Shaping a nanobody against a Campylobacter ribonuclease P protein

A phenylalanine sits at the start of a helix on the protein component of Campylobacter ribonuclease P, offering its aromatic ring to a binder. Around it lies a mostly helical site of small, hydrophobic and positively charged side chains.

The target sequence is: MAKYARIRLNAEFSTIYKNAKKWHCEHASVYFLANENELKFAPVASKKIGNAIKRNKAKRRLRAVFASLYPKLKNGSYIITAKQSLISAPFSDLSKNLIWSISKIGAFK

The starting nanobody is: QVQLQESGGGLVQPGGSLRLSCAASGFTSDIAITSWVRQAPGEGREWVSDIIDDPGFIFYADSVKGRFTIARDNVKNTLYLLMDSLKSDDTAVYYCARWTFGLDGDKVTVEEHWGQGTQVTVSS

Predicted structure:
Amino acid sequence: MAKYARIRLNAEFSTIYKNAKKWHCEHASVYFLANENELKFAPVASKKIGNAIKRNKAKRRLRAVFASLYPKLKNGSYIITAKQSLISAPFSDLSKNLIWSISKIGAFK
Amino acid sequence: QVQLQESGGGLVQPGGSLRLSCAASGFTSDIAITSWVRQAPGEGREWVSDIIDDPGFIFYADSVKGRFTIARDNVKNTLYLLMDSLKSDDTAVYYCARWTFGLDGDKVTVEEHWGQGTQVTVSS
């Protein structure tokens, strides 16, 4: 079965940002909107991160950590936004940030 | 008893190769990350490579990408760092470090473990 789906539509992003539980850490912010029927994910890196190479690096790092976490997560939509410090952070620090955020918003199974 | 032990360091000429080993024991966790971290004299620590145990994603610092490779032997519980095309800038103590995250619902336990380090010296 598929691991999770991508969040694609601007309307989906708007709904999640408006209604999600959220937590902000040093390297990333996590937005979670519960939905028992699906698991969806989008990594987000704004122009504040830097050029396209840096933004793509940030997204790859978020996807890797999310892939380790998704089997333990409640269903719903997750937007995870990179802060500038993410691209140079050790994966241990990024994982601490995401796991802590998910715990604080109550999104572990 | 969680333990990490590095080995395989030594003196090598520029362009040479080494294989570092990190033997691990006593770990149980829901999520784990293992890293090779190096520290040159008088400098801060530099994360060289990471492996996220499940599903096994591997990442390298730009400074070593294309020259260093992680390999894992799950039977021996050993992580290797294969270093090729070594440069004088690679001279450092190399540490194996591991972060484990235990999950019980929303209750999270974090443990951090470091080996003792192994010296790599690249000189002509």

Residues are numbered sequentially along each chain, without an antibody numbering scheme. Every structure and effect on binding here is a computed estimate, presumably sensible but never measured.

At the start, the binder's CDR2 loop lies against target Ala64, Ala67 and that phenylalanine, Phe91. CDR1 reaches target Lys72, while CDR3 runs from target Ser92 to Phe108. Each trial edits the current lead, meaning the best design so far.

Problem: Binder Phe57 rests on target Ala64 and Ala67, while binder Asp106 touches target Gly106 and forms backbone hydrogen bonds with Ser103 and Phe108. What does Phe57Leu/Asp106Phe do?

Solution: The variant is predicted to bind worse, and the starting design stays. No reliable pose emerges. Losing either the aromatic ring or the aspartate's polar contacts could be responsible, and this trial cannot separate them.

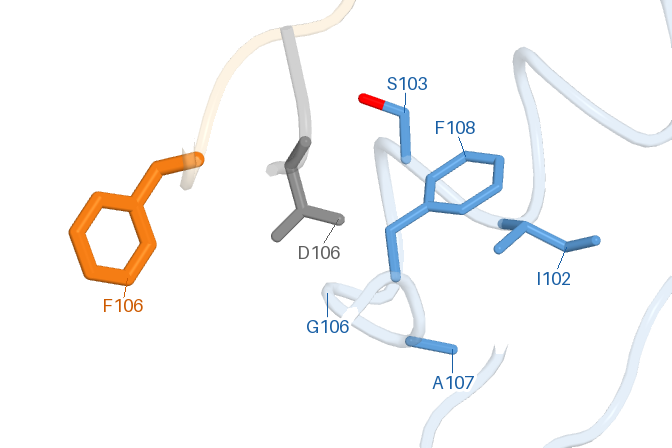
Asp106Phe, with the old side chain in gray, the new one in orange, and target Ile102, Ser103, Gly106, Ala107 and Phe108 in blue. Only one of the repeated predictions is pictured each time, with dashes for its possible hydrogen bonds; the text follows the consensus of the predictions, so the two can differ.

Problem: In CDR1, binder Ile31 lies against target Lys72 and Ile99. How does the isomeric swap Ile31Leu fare?

Solution: Predicted binding is worse, so isoleucine remains. The variant cannot be placed with confidence. Both residues are hydrophobic and equal in size, which suggests that it matters where the side chain branches.

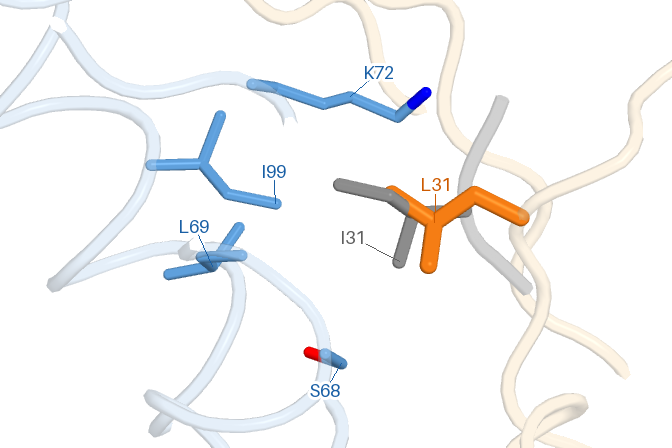
Ile31Leu laid onto the earlier pose, beside target Ser68, Leu69, Lys72 and Ile99.

Problem: What if the same binder residue, touching target Lys72 and Ile99, receives Ile31Pro?

Solution: This design is predicted to bind worse and is dropped. Its position on the target is uncertain. Proline restricts the backbone and removes an amide hydrogen, so it may distort CDR1 as well as give up isoleucine's shape.

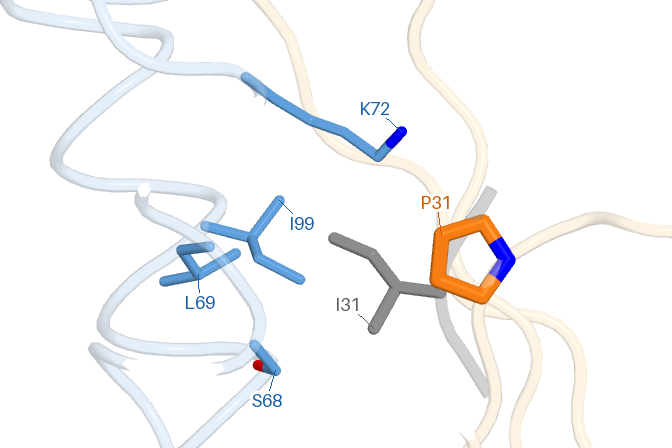
Ile31Pro overlaid on the earlier pose, with target Ser68, Leu69, Lys72 and Ile99.

Problem: Binder Trp99, at the base of CDR3, leans on target Ser92. What follows from Trp99Ser?

Solution: Binding is expected to be worse, and the current lead stands. There is no dependable pose to inspect, but a small polar serine plausibly supplies too little nonpolar surface here.

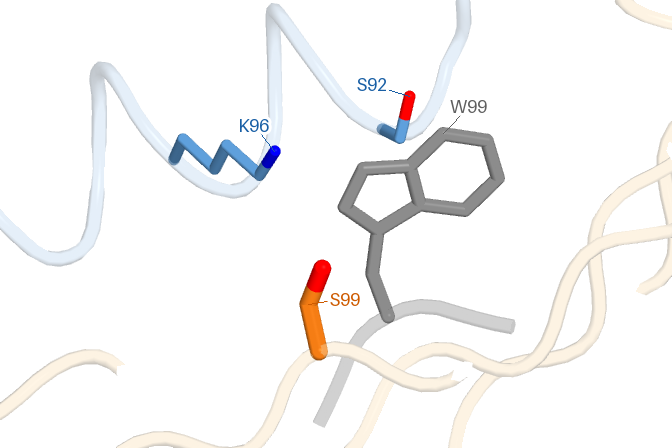
Trp99Ser near target Ser92 and Lys96.

Problem: Binder Asp30 contacts target Lys72, and binder Trp99 contacts target Ser92. What happens when they trade side chains in Asp30Trp/Trp99Asp?

Solution: The pair is predicted to bind worse, and neither edit is kept. The modelled complex is unreliable. Removing an acid beside a lysine could hurt, as could placing a charge at binder position 99.

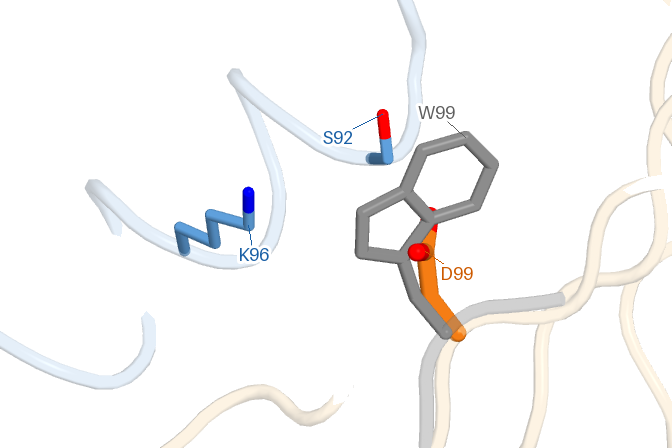
Trp99Asp laid onto the earlier pose, with target Ser92 and Lys96.

Problem: In CDR3, binder Leu103 touches target Lys72 and Phe108, while binder Gly105 only grazes target Phe108 and Lys109. How does Leu103Ile/Gly105Pro compare?

Solution: It is predicted to bind better and becomes the current lead. Binder Ile103 meets target Ile99 and Phe108, and binder Pro105 rests against target Lys109. Elsewhere, binder Asp62 loses its salt bridge to target Lys57, and binder Asp106 its backbone hydrogen bond to target Ser103. A closer hydrophobic fit and a stiffer loop may outweigh those losses, though this trial credits neither edit alone.

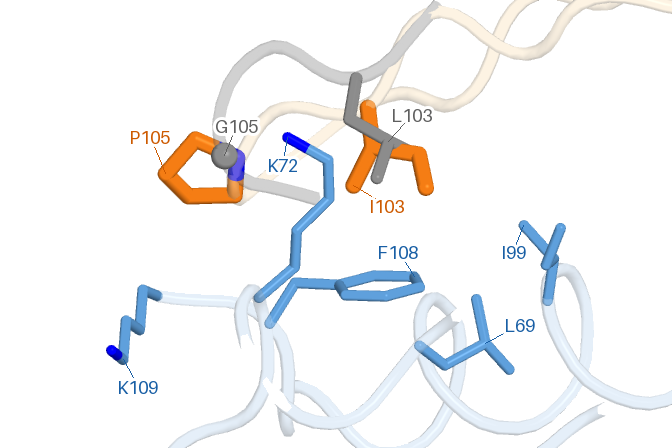
Leu103Ile/Gly105Pro among target Leu69, Lys72, Ile99, Phe108 and Lys109.

Problem: Binder Ile31 now sits against target Leu69. What is the effect of Ile31Phe?

Solution: The prediction is for far worse binding, so the edit is discarded. No convincing pose is found. The ring may be too bulky, and together with leucine and proline it points to a preference for isoleucine's compact, branched shape.

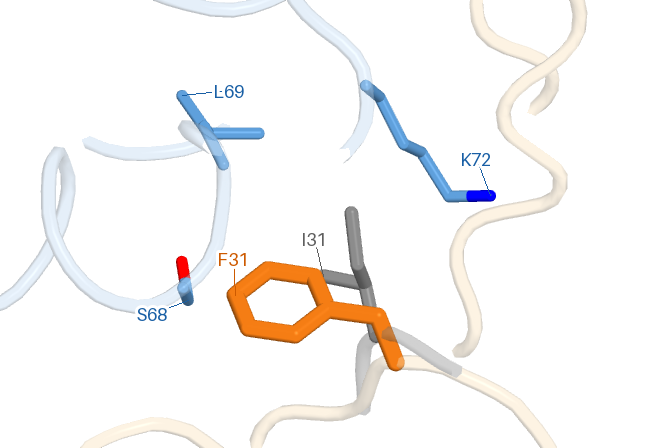
Ile31Phe superimposed on the earlier pose, beside target Ser68, Leu69 and Lys72.

Problem: Binder Ile52, in CDR2, spans target Ala64 and Phe91. What comes of Ile52Pro?

Solution: Isoleucine stays, because the variant is predicted to bind far worse. Its contacts cannot be read reliably. Proline probably sacrifices hydrophobic contact with target Phe91 and may disturb the strand leading into the loop.

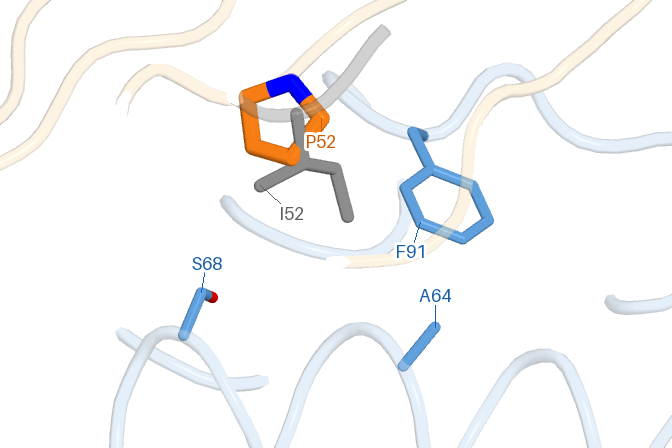
Ile52Pro with target Ala64, Ser68 and Phe91.

Problem: Binder Trp99 still touches target Ser92. How does Trp99Arg turn out?

Solution: It is predicted to bind far worse and is set aside. The binder has no trustworthy placement. Repulsion from nearby target Lys96 is possible, but a poor tolerance for polar side chains would also cover serine and aspartate.

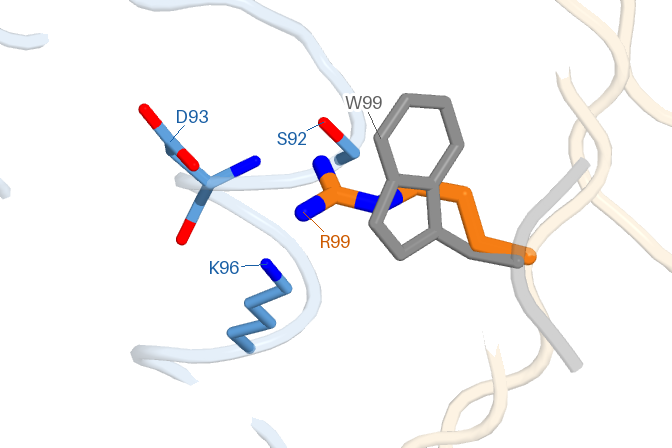
Trp99Arg laid onto the earlier pose, near target Ser92, Asp93 and Lys96.

Problem: Binder Ile33, in CDR1, presses on target Phe91. What does removing one carbon with Ile33Val do?

Solution: Predicted binding is better, and the edit joins the current lead. Valine keeps the contact with target Phe91 and adds Ser92. The shorter side chain may let this end of the target helix settle closer.

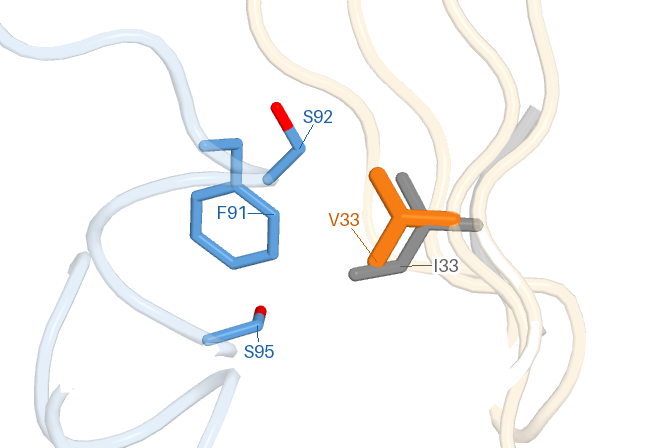
Ile33Val beside target Phe91, Ser92 and Ser95.

Problem: Binder Asp104, in CDR3, only brushes target Phe108. What happens with Asp104Thr?

Solution: The new design is predicted to bind better and takes over as the current lead. Threonine makes the same faint contact, so the contacts do not explain the gain. An effect on the loop's shape is one possibility.

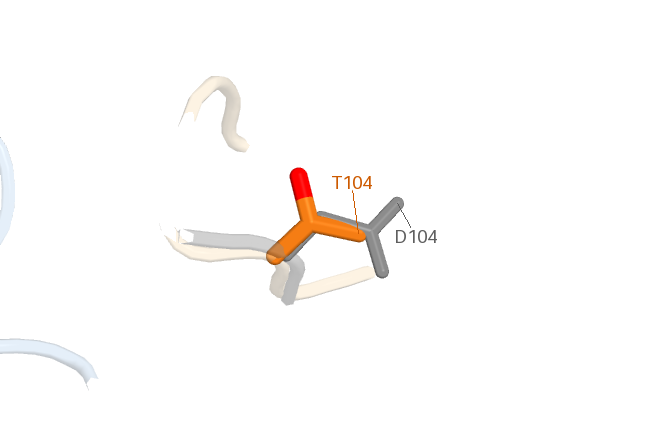
Asp104Thr, with no target residue close enough to be drawn.

Problem: With binder Trp99 resting on target Ser92 as before, how does Trp99Val fare?

Solution: Valine is predicted to bind better and is carried forward. It retains the contact with target Ser92, so a large ring appears unnecessary. Unlike serine, aspartate and arginine, valine is nonpolar, which may be the real requirement, although those were tried in earlier designs.

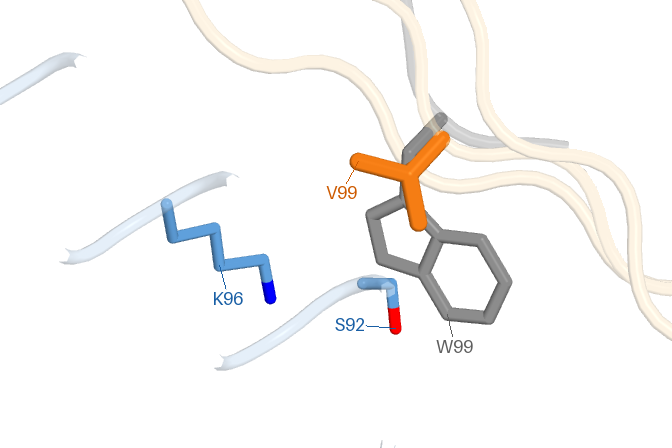
Trp99Val near target Ser92 and Lys96.

Problem: Binder Ile103 now touches target Lys72, Ile99 and Phe108. What does Ile103Leu, a return to the starting residue, do?

Solution: The reversal is predicted to bind worse, so isoleucine is retained. Leucine holds on to target Lys72 and Phe108 but loses Ile99. Since binder Pro105 stays in place, this trial isolates a benefit of isoleucine, probably its fit against target Ile99.

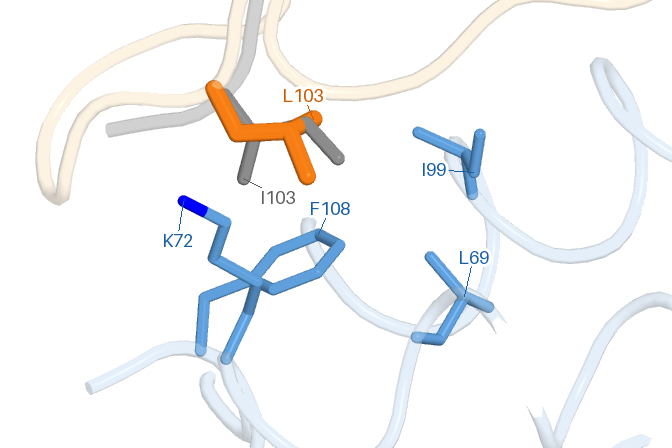
Ile103Leu among target Leu69, Lys72, Ile99 and Phe108.

Problem: Binder Glu112, late in CDR3, forms a salt bridge with target Lys96. What follows from shortening it with Glu112Asp?

Solution: Predicted binding is about the same, and the current lead keeps glutamate. Aspartate makes the same bridge, perhaps because the flexible lysine can reach either acid.

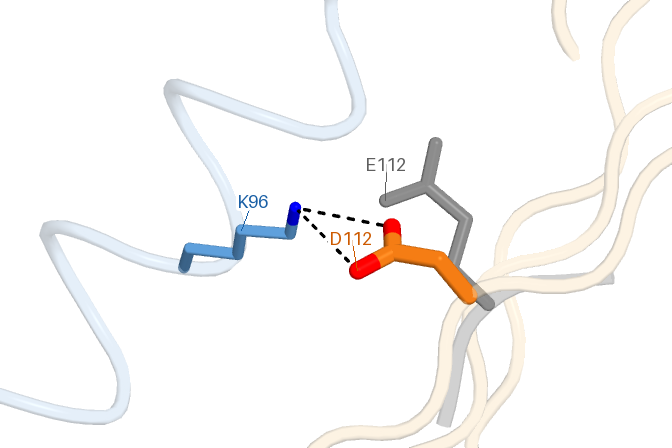
Glu112Asp with target Lys96.

Problem: Binder Asp54, in CDR2, has no consistent contact with the target. What is the effect of Asp54Ser?

Solution: The variant is predicted to bind about as well and is not adopted. Serine just skims target Ser68, presumably too lightly to matter.

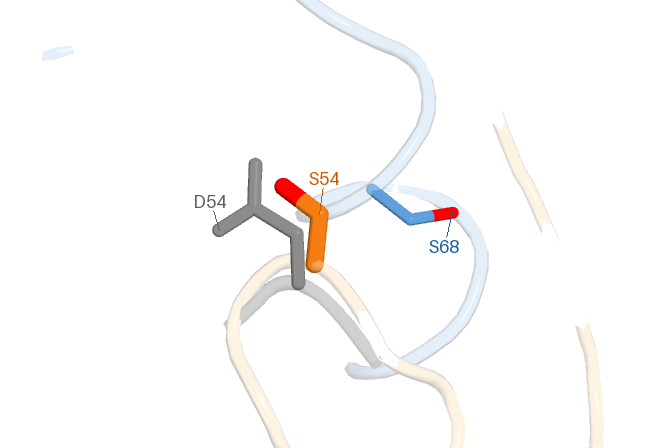
Asp54Ser beside target Ser68.

Problem: Binder Ile58, also in CDR2, makes a backbone hydrogen bond to target Arg60. How does Ile58Met compare?

Solution: Computed binding is essentially unchanged, so isoleucine stays. The hydrogen bond persists with methionine, likely because a main-chain interaction depends little on this side chain.

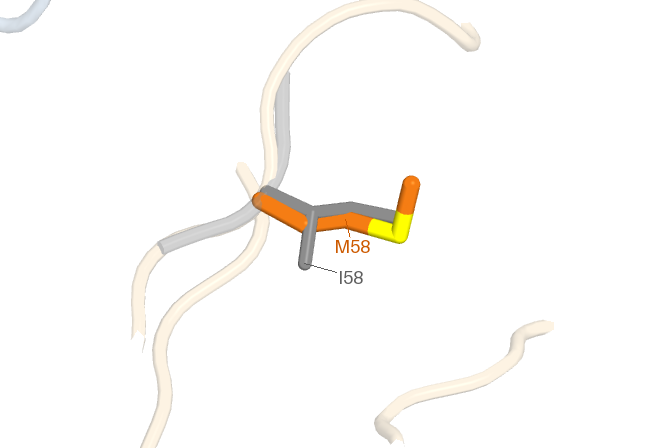
Ile58Met, with no target residue near enough to be shown.

Problem: Next door, binder Phe59 lies across target Arg60, Arg61, Ala64 and Phe91. What comes of Phe59Ile?

Solution: This variant is predicted to bind worse, leaving the current lead in place. Isoleucine touches target Arg61, Pro90 and Phe91 but gives up Arg60 and Ala64. Binder Asp50 gains contact with target Pro90 and hydrogen bonds to the backbone of Phe91 and Ser92, while binder Ile52 loses target Ser68. The broad ring seems to bridge the two helices in a way these new contacts cannot replace.

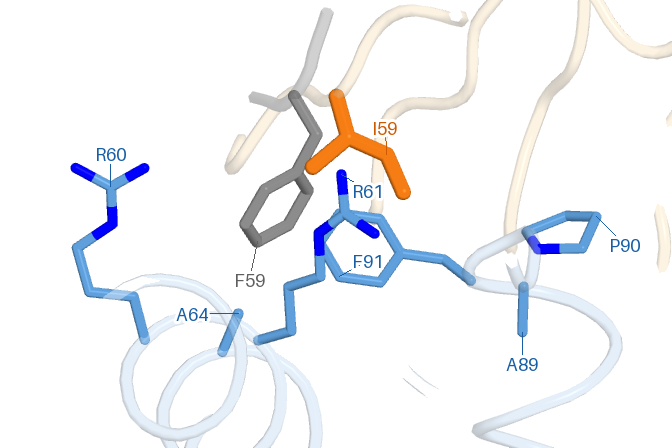
Phe59Ile with target Arg60, Arg61, Ala64, Ala89, Pro90 and Phe91.

The best design overall carries Ile33Val/Trp99Val/Leu103Ile/Asp104Thr/Gly105Pro. It is predicted to bind far better than the starting nanobody, and its interface is modelled with confidence.

Its sequence is: QVQLQESGGGLVQPGGSLRLSCAASGFTSDIAVTSWVRQAPGEGREWVSDIIDDPGFIFYADSVKGRFTIARDNVKNTLYLLMDSLKSDDTAVYYCARVTFGITPDKVTVEEHWGQGTQVTVSS

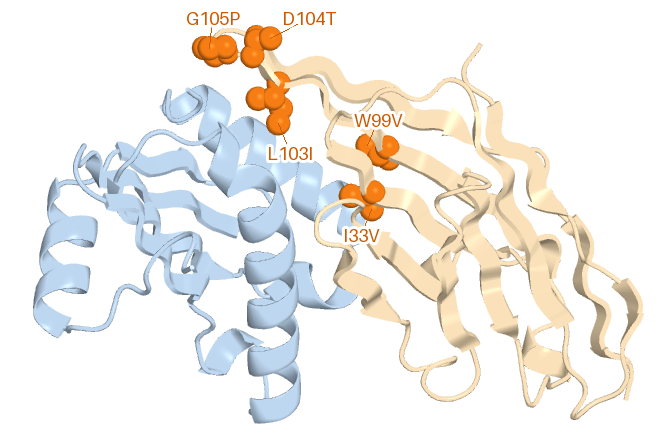
The final complex, with the target in pale blue, the binder in pale orange and the side chains that differ from the start as orange spheres.

What the predictions favor on this target is a closely fitted, largely hydrophobic surface. Target Phe91 is surrounded by binder Val33, Asp50, Ile52 and Phe59, with framework Trp47 against the neighboring target Pro90. In the binder, valine is preferred to isoleucine at 33, isoleucine to proline at 52, and an aromatic ring to isoleucine at 59. Binder Phe57 covers target Ala64 and Ala67, though it is never edited alone. Farther along that helix, binder Ile31 meets target Ser68, Leu69 and Lys72 and outperforms every replacement tried.

In CDR3, the predictions favor a compact nonpolar valine at 99, against target Ser92, and an isoleucine at 103 that reaches target Ile99 and Phe108. Binder Phe101 and Val108 also cover target Ile99, but are untested. Threonine is preferred at binder position 104 for reasons the contacts leave open, and proline at 105 belongs to the best design without a separate test. Either acid at binder position 112 can pair with target Lys96, while binder positions 54 and 58 tolerate the edits tried.

The binder edits to avoid, on these predictions, are polar or charged side chains at 99, proline at 31 or 52, a bulkier or differently branched residue at 31, leucine at 103, and loss of the ring at 59.